Designing a minibinder against a putative alpha/beta-hydrolase

The target is a putative hydrolase of the alpha/beta-hydrolase fold, from Gammaproteobacteria.

Target sequence: MQAQLQWLASPEFTNRVILFAHGAGAGPESEFMQTFAKGLAKRSQLAMLTFPYWQQVQATGKKRPPDSAKILDAAMLAAGAQIRAKLPTASLVVIGKSMGARVAFRCAEPLRARARVALGFPFHPPSKPEKNRLGELKNGSIPTLIVQGTRDPFGNHDYIEQASQSNECLRNSEFLYVAQGNHDLKQPKRIAEKLEQPWQQIIGNIEQWLENK

Starting binder sequence: MSKKLTLDEAEEELVKLVDDVDPESIKDMEKLVDKQVKLLKDFKDAGNSKKDYEGLEDHAIAIIHSLYEGGDEKHKKNGVKILIKLLDKIDKI

Computed backbone of the complex, before any changes:
């Protein structure tokens, strides 16, 4: 059983390893994934997971739809095992973008992760909040940070505030909202020109949050 | 040929439905939606568990989302329209 991992070494001594999972339509080579990986690797060792369907995209140049949840989860569990075989004392943190966040949240408990971080959690498909994925938050004892654009169509600020009234795991999660941010944690151009795109600030906030985990 | 599929087999069939699809073609995407709906309905009608059906449904939704996620804003807006069409048809199953 073998997961595809790309390692970024930290210049700091640390047993913290971030297992970092890409989203459905863009792999580890995307600007988003590379920016976050390089930033987070400054204080943590980091392993970027490439899911099996995206390995086929890399090999052929041809688009592939994502694998089933079962296959995606198995790849992340295999990645955790490989990390601990290489680094037996690893303090594992799971981070994912969109689809990758769902995989990270489902796998956090069996991985015995110290923390889990979502970069744009897809709480529900657009316009269908009743088809939610809140059940994937059930490992509520694991420290949880959700970085979310307030205008994310897969779960905006109002949805989250309302859902928190009836969901304890969501109430027990910590949130970093990106004002007027979309599903890629990007702000409208008018806002971005006045303030730099928020990704570097998000990276710094994640690092600060992780110091207490 | 309508045979009872396991969840694994049905999810493999979902992936195969994408093989001939051009995501820039509205006509292709509408055909994909119809094929996904037929597969979901056949899977449900074959007496599979609610949990397995919901897993297959979630996978179908994720596939549509993934075909548009990496595109420009126009492409993403078209993807939302196709996804809503799928979701509305799923509600009728």
């Amino acid at each position: 059983m073998q997961a595809q991992l790309q390692w970024l070494a930290s210049p700091e001594f640390t047993n913290r390893v971030i297992l970092f999972a890409h989203g459905a339509g863009a792999g580890p080579e995307s600007e988003f994934m590379q920016t976050f990986a390089k930033g987070l690797a400054k204080r943590s060792q980091l392993a970027m997971l490439t899911f099996p369907y995206w390995q086929q995209v890399q090999a052929t140049g041809k688009k592939r739809p994502p694998d089933s949840a079962k296959i995606l989860d198995a790849a992340m569990l295999a990645a955790g095992a490989q990390i601990r075989a290489k680094l037996p004392t690893a303090s594992l943190v799971v981070i994912g973008k969109s689809m990758g966040a769902r995989v990270a949240f489902r796998c956090a408990e069996p991985l015995r992760a110290r923390a889990r971080v979502a970069l744009g959690f897809p709480f529900h498909p657009p316009s269908k909040p009743e088809k939610n994925r809140l059940g994937e938050l059930k490992n509520g004892s694991i420290p949880t940070l959700i970085v979310q654009g307030t205008r994310d169509p897969f779960g905006n600020h109002d949805y989250i505030e309302q859902a928190s009234q009836s969901n304890e795991c969501l109430r027990n999660s910590e949130f970093l909202y990106v004002a007027q941010g979309n599903h890629d944690l990007k702000q409208p151009k008018r806002i971005a020109e006045k303030l730099e795109q928020p990704w570097q600030q998000i990276i710094g906030n994640i690092e600060q949050w992780l110091e207490n985990k | 040929m309508s045979k009872k599929l396991t969840l694994d087999e049905a999810e493999e069939e979902l992936v195969k439905l994408v093989d001939d699809v051009d995501p820039e073609s509205i006509k292709d995407m509408e055909k994909l939606v119809d094929k996904q709906v037929k597969l979901l309905k056949d899977f449900k009608d074959a007496g599979n568990s609610k949990k397995d059906y919901e897993g297959l449904e979630d996978h179908a939704i994720a596939i549509i989302h993934s075909l548009y996620e990496g595109g420009d804003e126009k492409h993403k807006k078209n993807g939302v329209k196709i996804l809503i069409k799928l979701l509305d048809k799923i509600d009728k199953i």

Every structure and outcome here is computed, and none has been checked by experiment.

Trial 1. What happens with tryptophan in place of Asp58 and valine in place of His65, both in the binder's third helix? Prediction: The pair is harmless, and the starting binder remains the working design. The binder docks differently. Asp58's salt bridges to target Arg102 and Arg133 give way to tryptophan packing around target Gly25, Lys97 and His183, while position 65 moves from target Phe154 to Ala24 and Pro66. The new packing may offset the lost charge pairs.

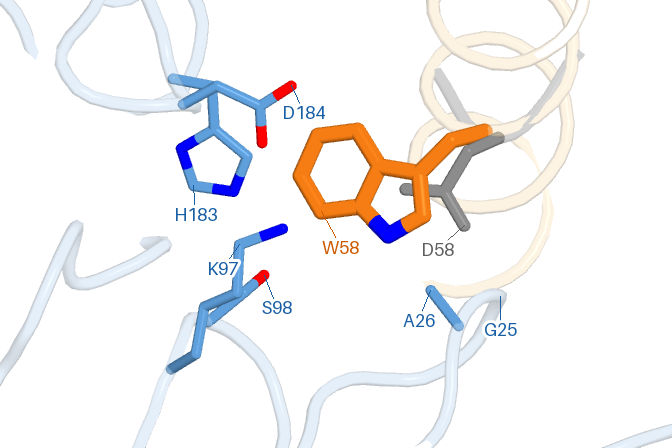
Tryptophan in place of Asp58 near target Gly25, Lys97 and His183, with the old binder laid onto the new pose, the old side chain gray, the new one orange and target residues blue. Here and below, any dashes link polar atoms that lie close in one sampled model; the text counts only contacts that most of the models share.

Trial 2. How does the binder fare with tyrosine in place of His59 and serine in place of Leu67, in the same helix? Prediction: There is no real change, and neither mutation is kept. His59 hydrogen-bonds to the backbone of target Pro66 and rests against Asp67 and Ser68. The pose shifts, and tyrosine instead meets target Pro153, Phe154 and His183, plausible partners for an aromatic ring. Position 67 only grazes the target either way.

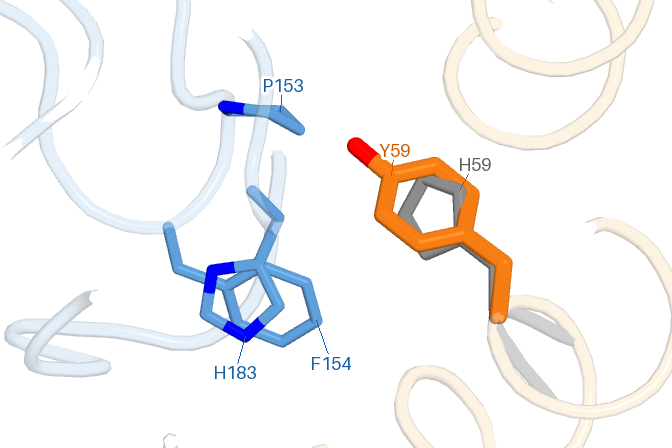
Tyrosine in place of His59 by target Pro153, Phe154 and His183, with the old binder laid onto the new pose.

Trial 3. What about glycine in place of Ala46, in the binder's second helix? Prediction: The mutation is neutral and is not adopted. Neither residue makes lasting contact with the target, which probably explains why the methyl group is not missed.

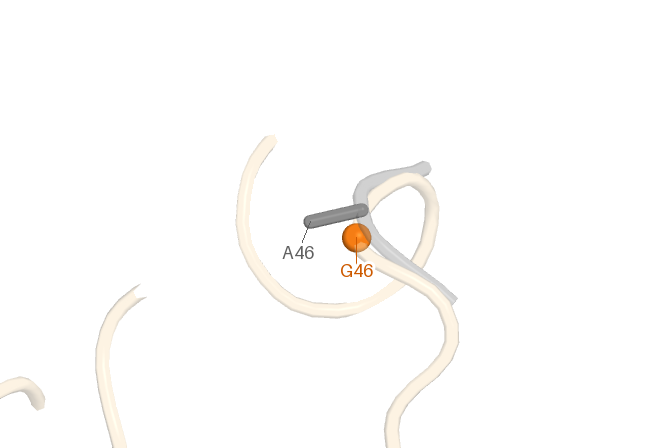
Glycine in place of Ala46, with no target residue close enough to draw.

Trial 4. What comes of tyrosine in place of Glu11, in the binder's first helix, and tryptophan in place of Leu87, in its fourth? Prediction: This is a large loss, and both are dropped. Position 11 still touches target Ser68, and position 87 still lies against target Pro125, Lys128 and Lys131. Elsewhere, the salt bridges from binder Asp8 to target Lys70 and from binder Asp88 to target Lys128 disappear, as does binder His59's contact with Ser68. New contacts by binder Glu69 and Glu73 apparently cannot compensate. The bulky rings may disturb their neighbors, though neither can be blamed alone.

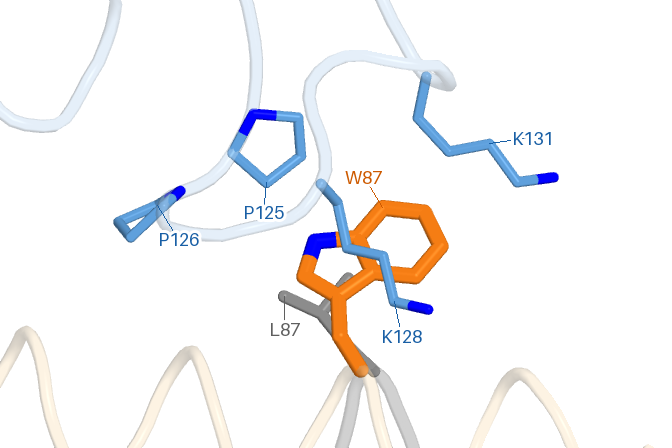
Tryptophan in place of Leu87 beside target Pro125, Pro126, Lys128 and Lys131.

Trial 5. What does lysine in place of His65 do in the binder's third helix? Prediction: The binder is expected to bind far worse, so histidine stays. Its ring packs against target Phe154, whereas the lysine variant cannot be placed on the target with confidence. A flexible, positive side chain may be unwelcome near Phe154 and Arg133, but without a reliable structure that is only a guess.

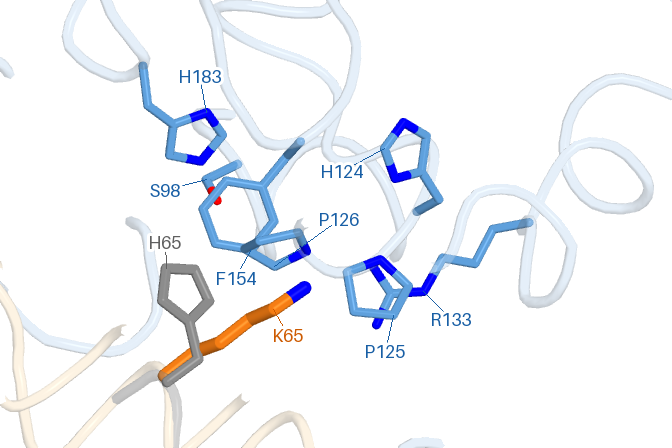
Lysine in place of His65, laid onto the earlier pose, near target Pro125, Arg133, Phe154 and His183.

Trial 6. One turn along that helix, what is the effect of tyrosine in place of Glu69? Prediction: It is harmful and is discarded. Glutamate forms a salt bridge with target Lys97 and hydrogen-bonds to the backbone of Ala24 and Gly25. Tyrosine gives these up to lean on target Phe154. The carboxylate's polar contacts seem to be worth more, even though it sits close to the like charge of target Asp184.

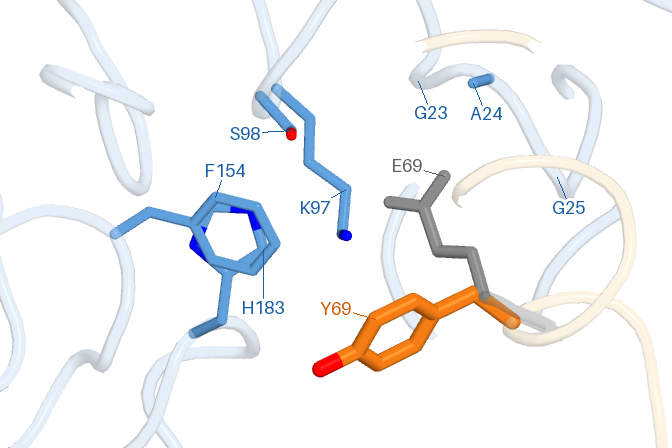
Tyrosine in place of Glu69 among target Ala24, Gly25, Lys97 and Phe154.

Trial 7. How does tyrosine in place of Glu11 fare alongside methionine in place of Leu83, in the binder's fourth helix? Prediction: The variant binds worse in the model, and the working design stands. Tyrosine keeps the contact with target Ser68, but methionine only brushes target Pro126, where leucine packs. Binder His59 trades its packing on target Ser68 for Pro66. It also leaves Ser68 in trial 4, hinting that a ring at position 11 crowds this spot.

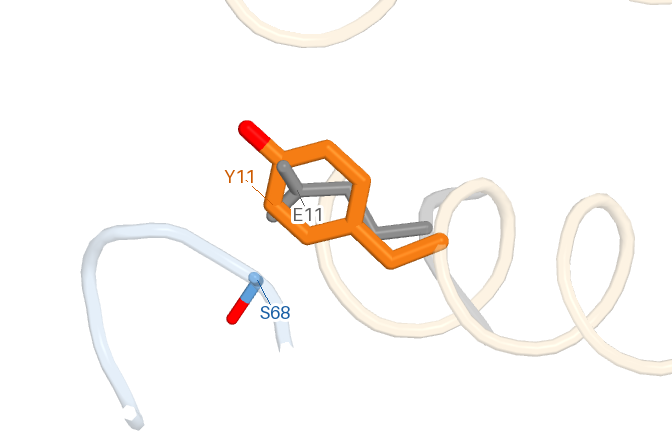
Tyrosine in place of Glu11 next to target Ser68.

Trial 8. And asparagine in place of Glu11, again with methionine in place of Leu83? Prediction: The pair is helpful, and both mutations enter the working design. Asparagine touches target Ser68 as glutamate does, and methionine again has little contact with Pro126, so the contacts do not explain the gain. Only position 11 differs from trial 7, so asparagine is favored over tyrosine there, perhaps because it is smaller. Neither mutation alone can be credited with the gain over the start.

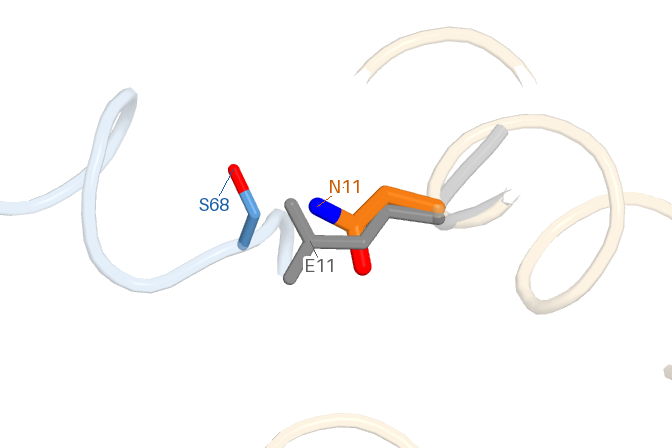
Asparagine in place of Glu11 next to target Ser68.

Trial 9. What follows from phenylalanine in place of Asp58 and asparagine in place of Asp88, in the binder's third and fourth helices? Prediction: The result is about level, and both aspartates stay. Position 58 loses its salt bridges to target Arg102 and Arg133, and position 88 loses its bridge to Lys128. The binder settles into another pose, with phenylalanine against target Gly23, Gly25, Ala26 and Lys97. As in trial 1, an aromatic residue at 58 accompanies a different arrangement with no advantage.

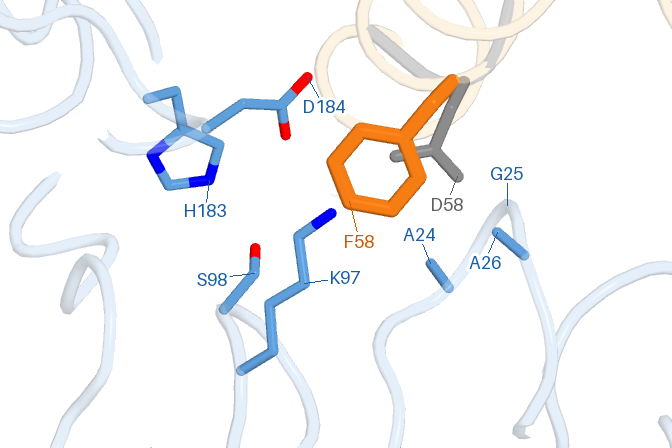
Phenylalanine in place of Asp58 near target Gly25, Ala26 and Lys97, with the old binder laid onto the new pose.

Trial 10. What happens with leucine in place of Ala62, in the binder's third helix? Prediction: This is a gain, and Leu62 joins the working design. Alanine scarcely reaches target Pro66, while leucine packs against both Pro66 and Met99. The longer nonpolar side chain probably fills a hydrophobic space that alanine leaves open.

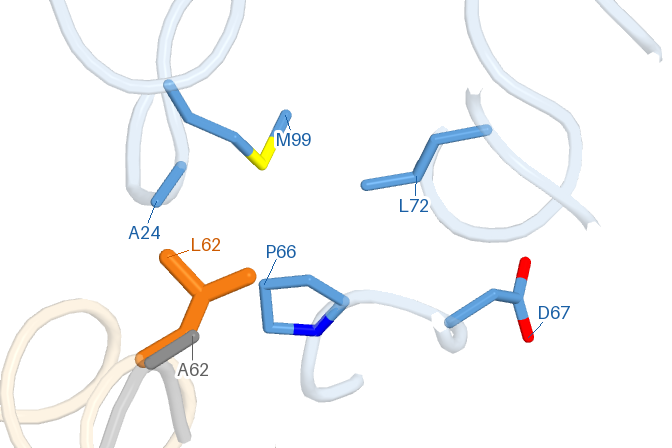
Leucine in place of Ala62 among target Ala24, Pro66, Leu72 and Met99.

Trial 11. How does methionine in place of His59 fare in that helix? Prediction: The binder is expected to bind worse, so His59 is retained. In the working design, histidine hydrogen-bonds to the backbone of target Pro66 and Asp67 and packs against Asp67 and Ser68. Methionine preserves the packing, but its side chain cannot donate a hydrogen bond, which likely accounts for the loss.

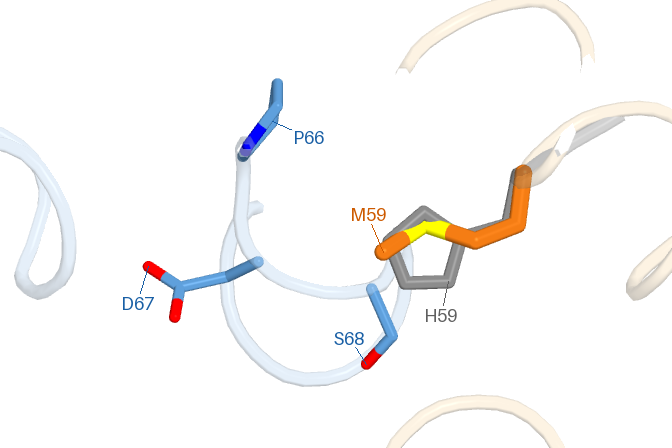
Methionine in place of His59 beside target Pro66, Asp67 and Ser68.

Trial 12. What about glutamate in place of Gly55 and glutamine in place of Lys76, in the binder's third and fourth helices? Prediction: They are harmless but are not carried forward. Position 55 has no persistent target contact with either residue. Lys76, which pairs with target Asp184 in the starting binder, only skims it in the working design, so little seems lost when glutamine lets go.

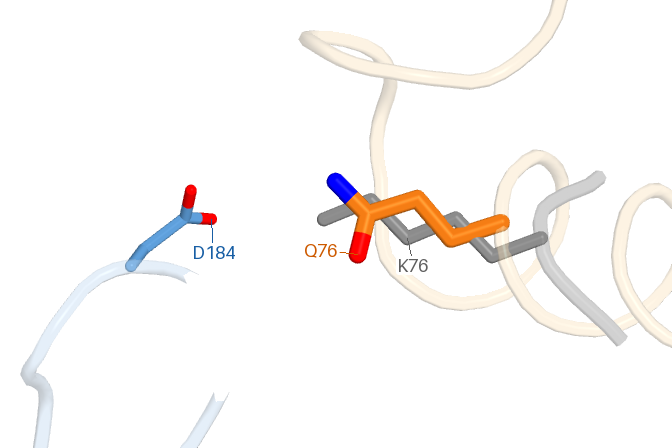
Glutamine in place of Lys76, shown with target Asp184.

Trial 13. What is the effect of isoleucine in place of Val80, in the binder's fourth helix? Prediction: It makes little difference, and valine remains. The extra carbon lets isoleucine reach target Pro126, which valine does not reliably touch. This added packing is apparently too minor to matter.

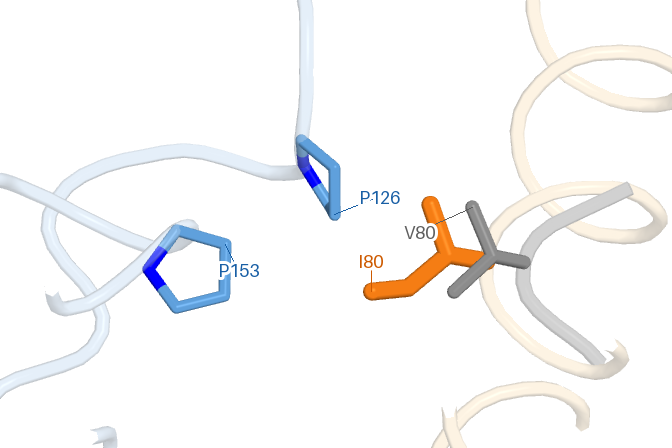
Isoleucine in place of Val80 near target Pro126 and Pro153.

Trial 14. What does histidine in place of Leu62 do in the binder's third helix? Prediction: It is a loss, and leucine is kept. Histidine still contacts target Pro66 and Met99 and even adds Ala24. Reaching these residues is evidently not enough: a flat, polar ring probably suits their nonpolar surfaces less well than leucine does.

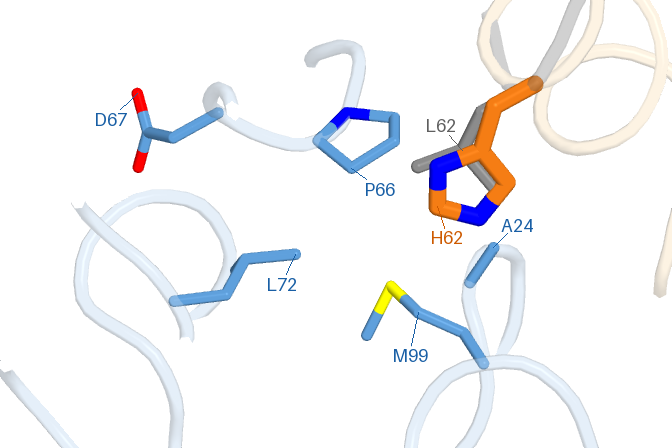
Histidine in place of Leu62 among target Ala24, Pro66, Leu72 and Met99.

Trial 15. What comes of glutamine in place of Ile61 and aspartate in place of Ser66, both in that helix? Prediction: Together they are harmful, and neither is kept. Ile61 packs against target Pro125, and Ser66 against target Ala24 and Pro66. The variant docks differently, with glutamine only grazing target Gly25 and Lys63. Aspartate forms salt bridges with target Arg102 and Arg133, the partners of binder Asp58 in the working design. These bridges apparently fail to repay the rearrangement, though the two mutations' effects cannot be separated.

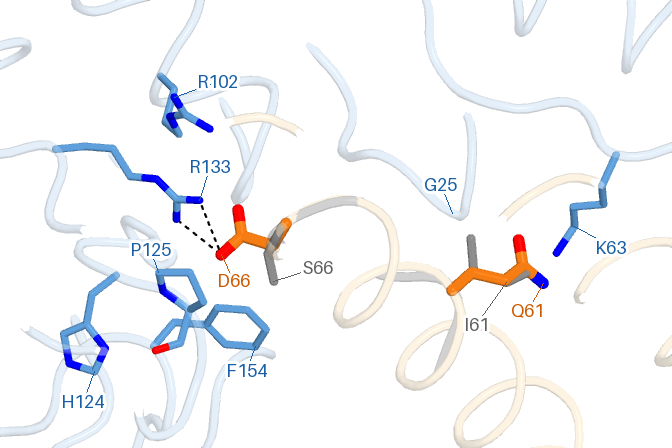
Aspartate in place of Ser66 and glutamine in place of Ile61, with the old binder laid onto the new pose, near target Gly25, Lys63, Arg102, Pro125 and Arg133.

Trial 16. How does the binder fare with aspartate in place of His59, in its third helix? Prediction: The loss is large, and histidine stays. The hydrogen bonds and packing along target Pro66 to Ser68 vanish, and a changed pose leaves aspartate near the like charge of target Asp184. A carboxylate cannot donate hydrogen bonds to backbone carbonyls and may be repelled by target Asp67. Tyrosine in trial 2 also leaves this site but finds other packing, which aspartate does not.

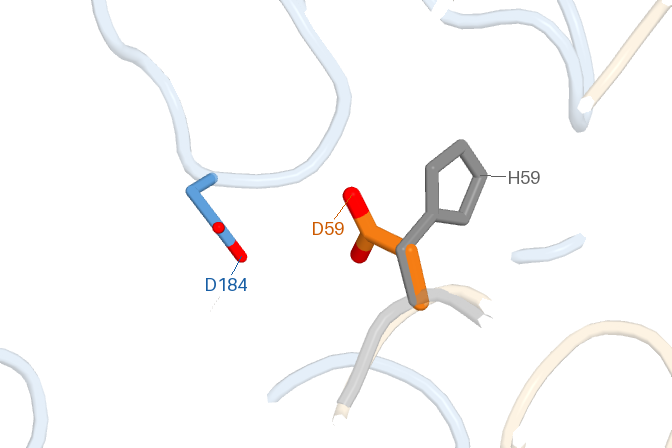
Aspartate in place of His59 near target Asp184, with the old binder laid onto the new pose.

The best design overall comes from trial 10 and carries Asn11, Leu62 and Met83. It is predicted to bind far better than the starting binder, with a confidently modelled interface.

Final binder sequence: MSKKLTLDEANEELVKLVDDVDPESIKDMEKLVDKQVKLLKDFKDAGNSKKDYEGLEDHAILIIHSLYEGGDEKHKKNGVKIMIKLLDKIDKI

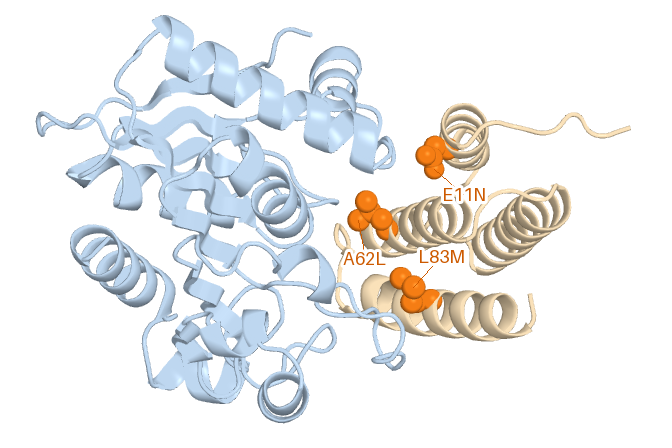
The whole final complex, with the target pale blue, the binder pale orange and the side chains that differ from the start as orange spheres.

What does this target want from a binder? The predictions favor an interface built around the binder's third helix. Position 62 does best with leucine, a sizeable aliphatic side chain against target Pro66 and Met99. His59 supplies hydrogen bonds to the backbone of target Pro66 and Asp67, His65 sets a ring against target Phe154, and Glu69 links to target Lys97 and the Gly25 backbone. Ile61 and the small Ser66 add packing.

Around this core, the modelled binder meets the target's positive charges with acidic residues: binder Asp8 with target Lys70, Glu57 with Lys131, Asp58 with Arg102 and Arg133, Asp88 with Lys128, and Asp91 with Lys128 and Lys131. Binder Val15, Val18 and Ile63 cover target Pro65, and binder Leu87 rests on target Pro125 and Lys128, though not all of these contacts are tested individually. Binder position 11, beside target Ser68, favors compact asparagine over tyrosine.

On the binder, the predictions argue against methionine or aspartate at 59, histidine at 62, lysine at 65 and tyrosine at 69. They also disfavor Tyr11 paired with Trp87, and Gln61 paired with Asp66. Aromatic residues at 58 or 59, tried only alongside other mutations, come with new poses and no predicted gain, so an added contact needs weighing against whatever it displaces.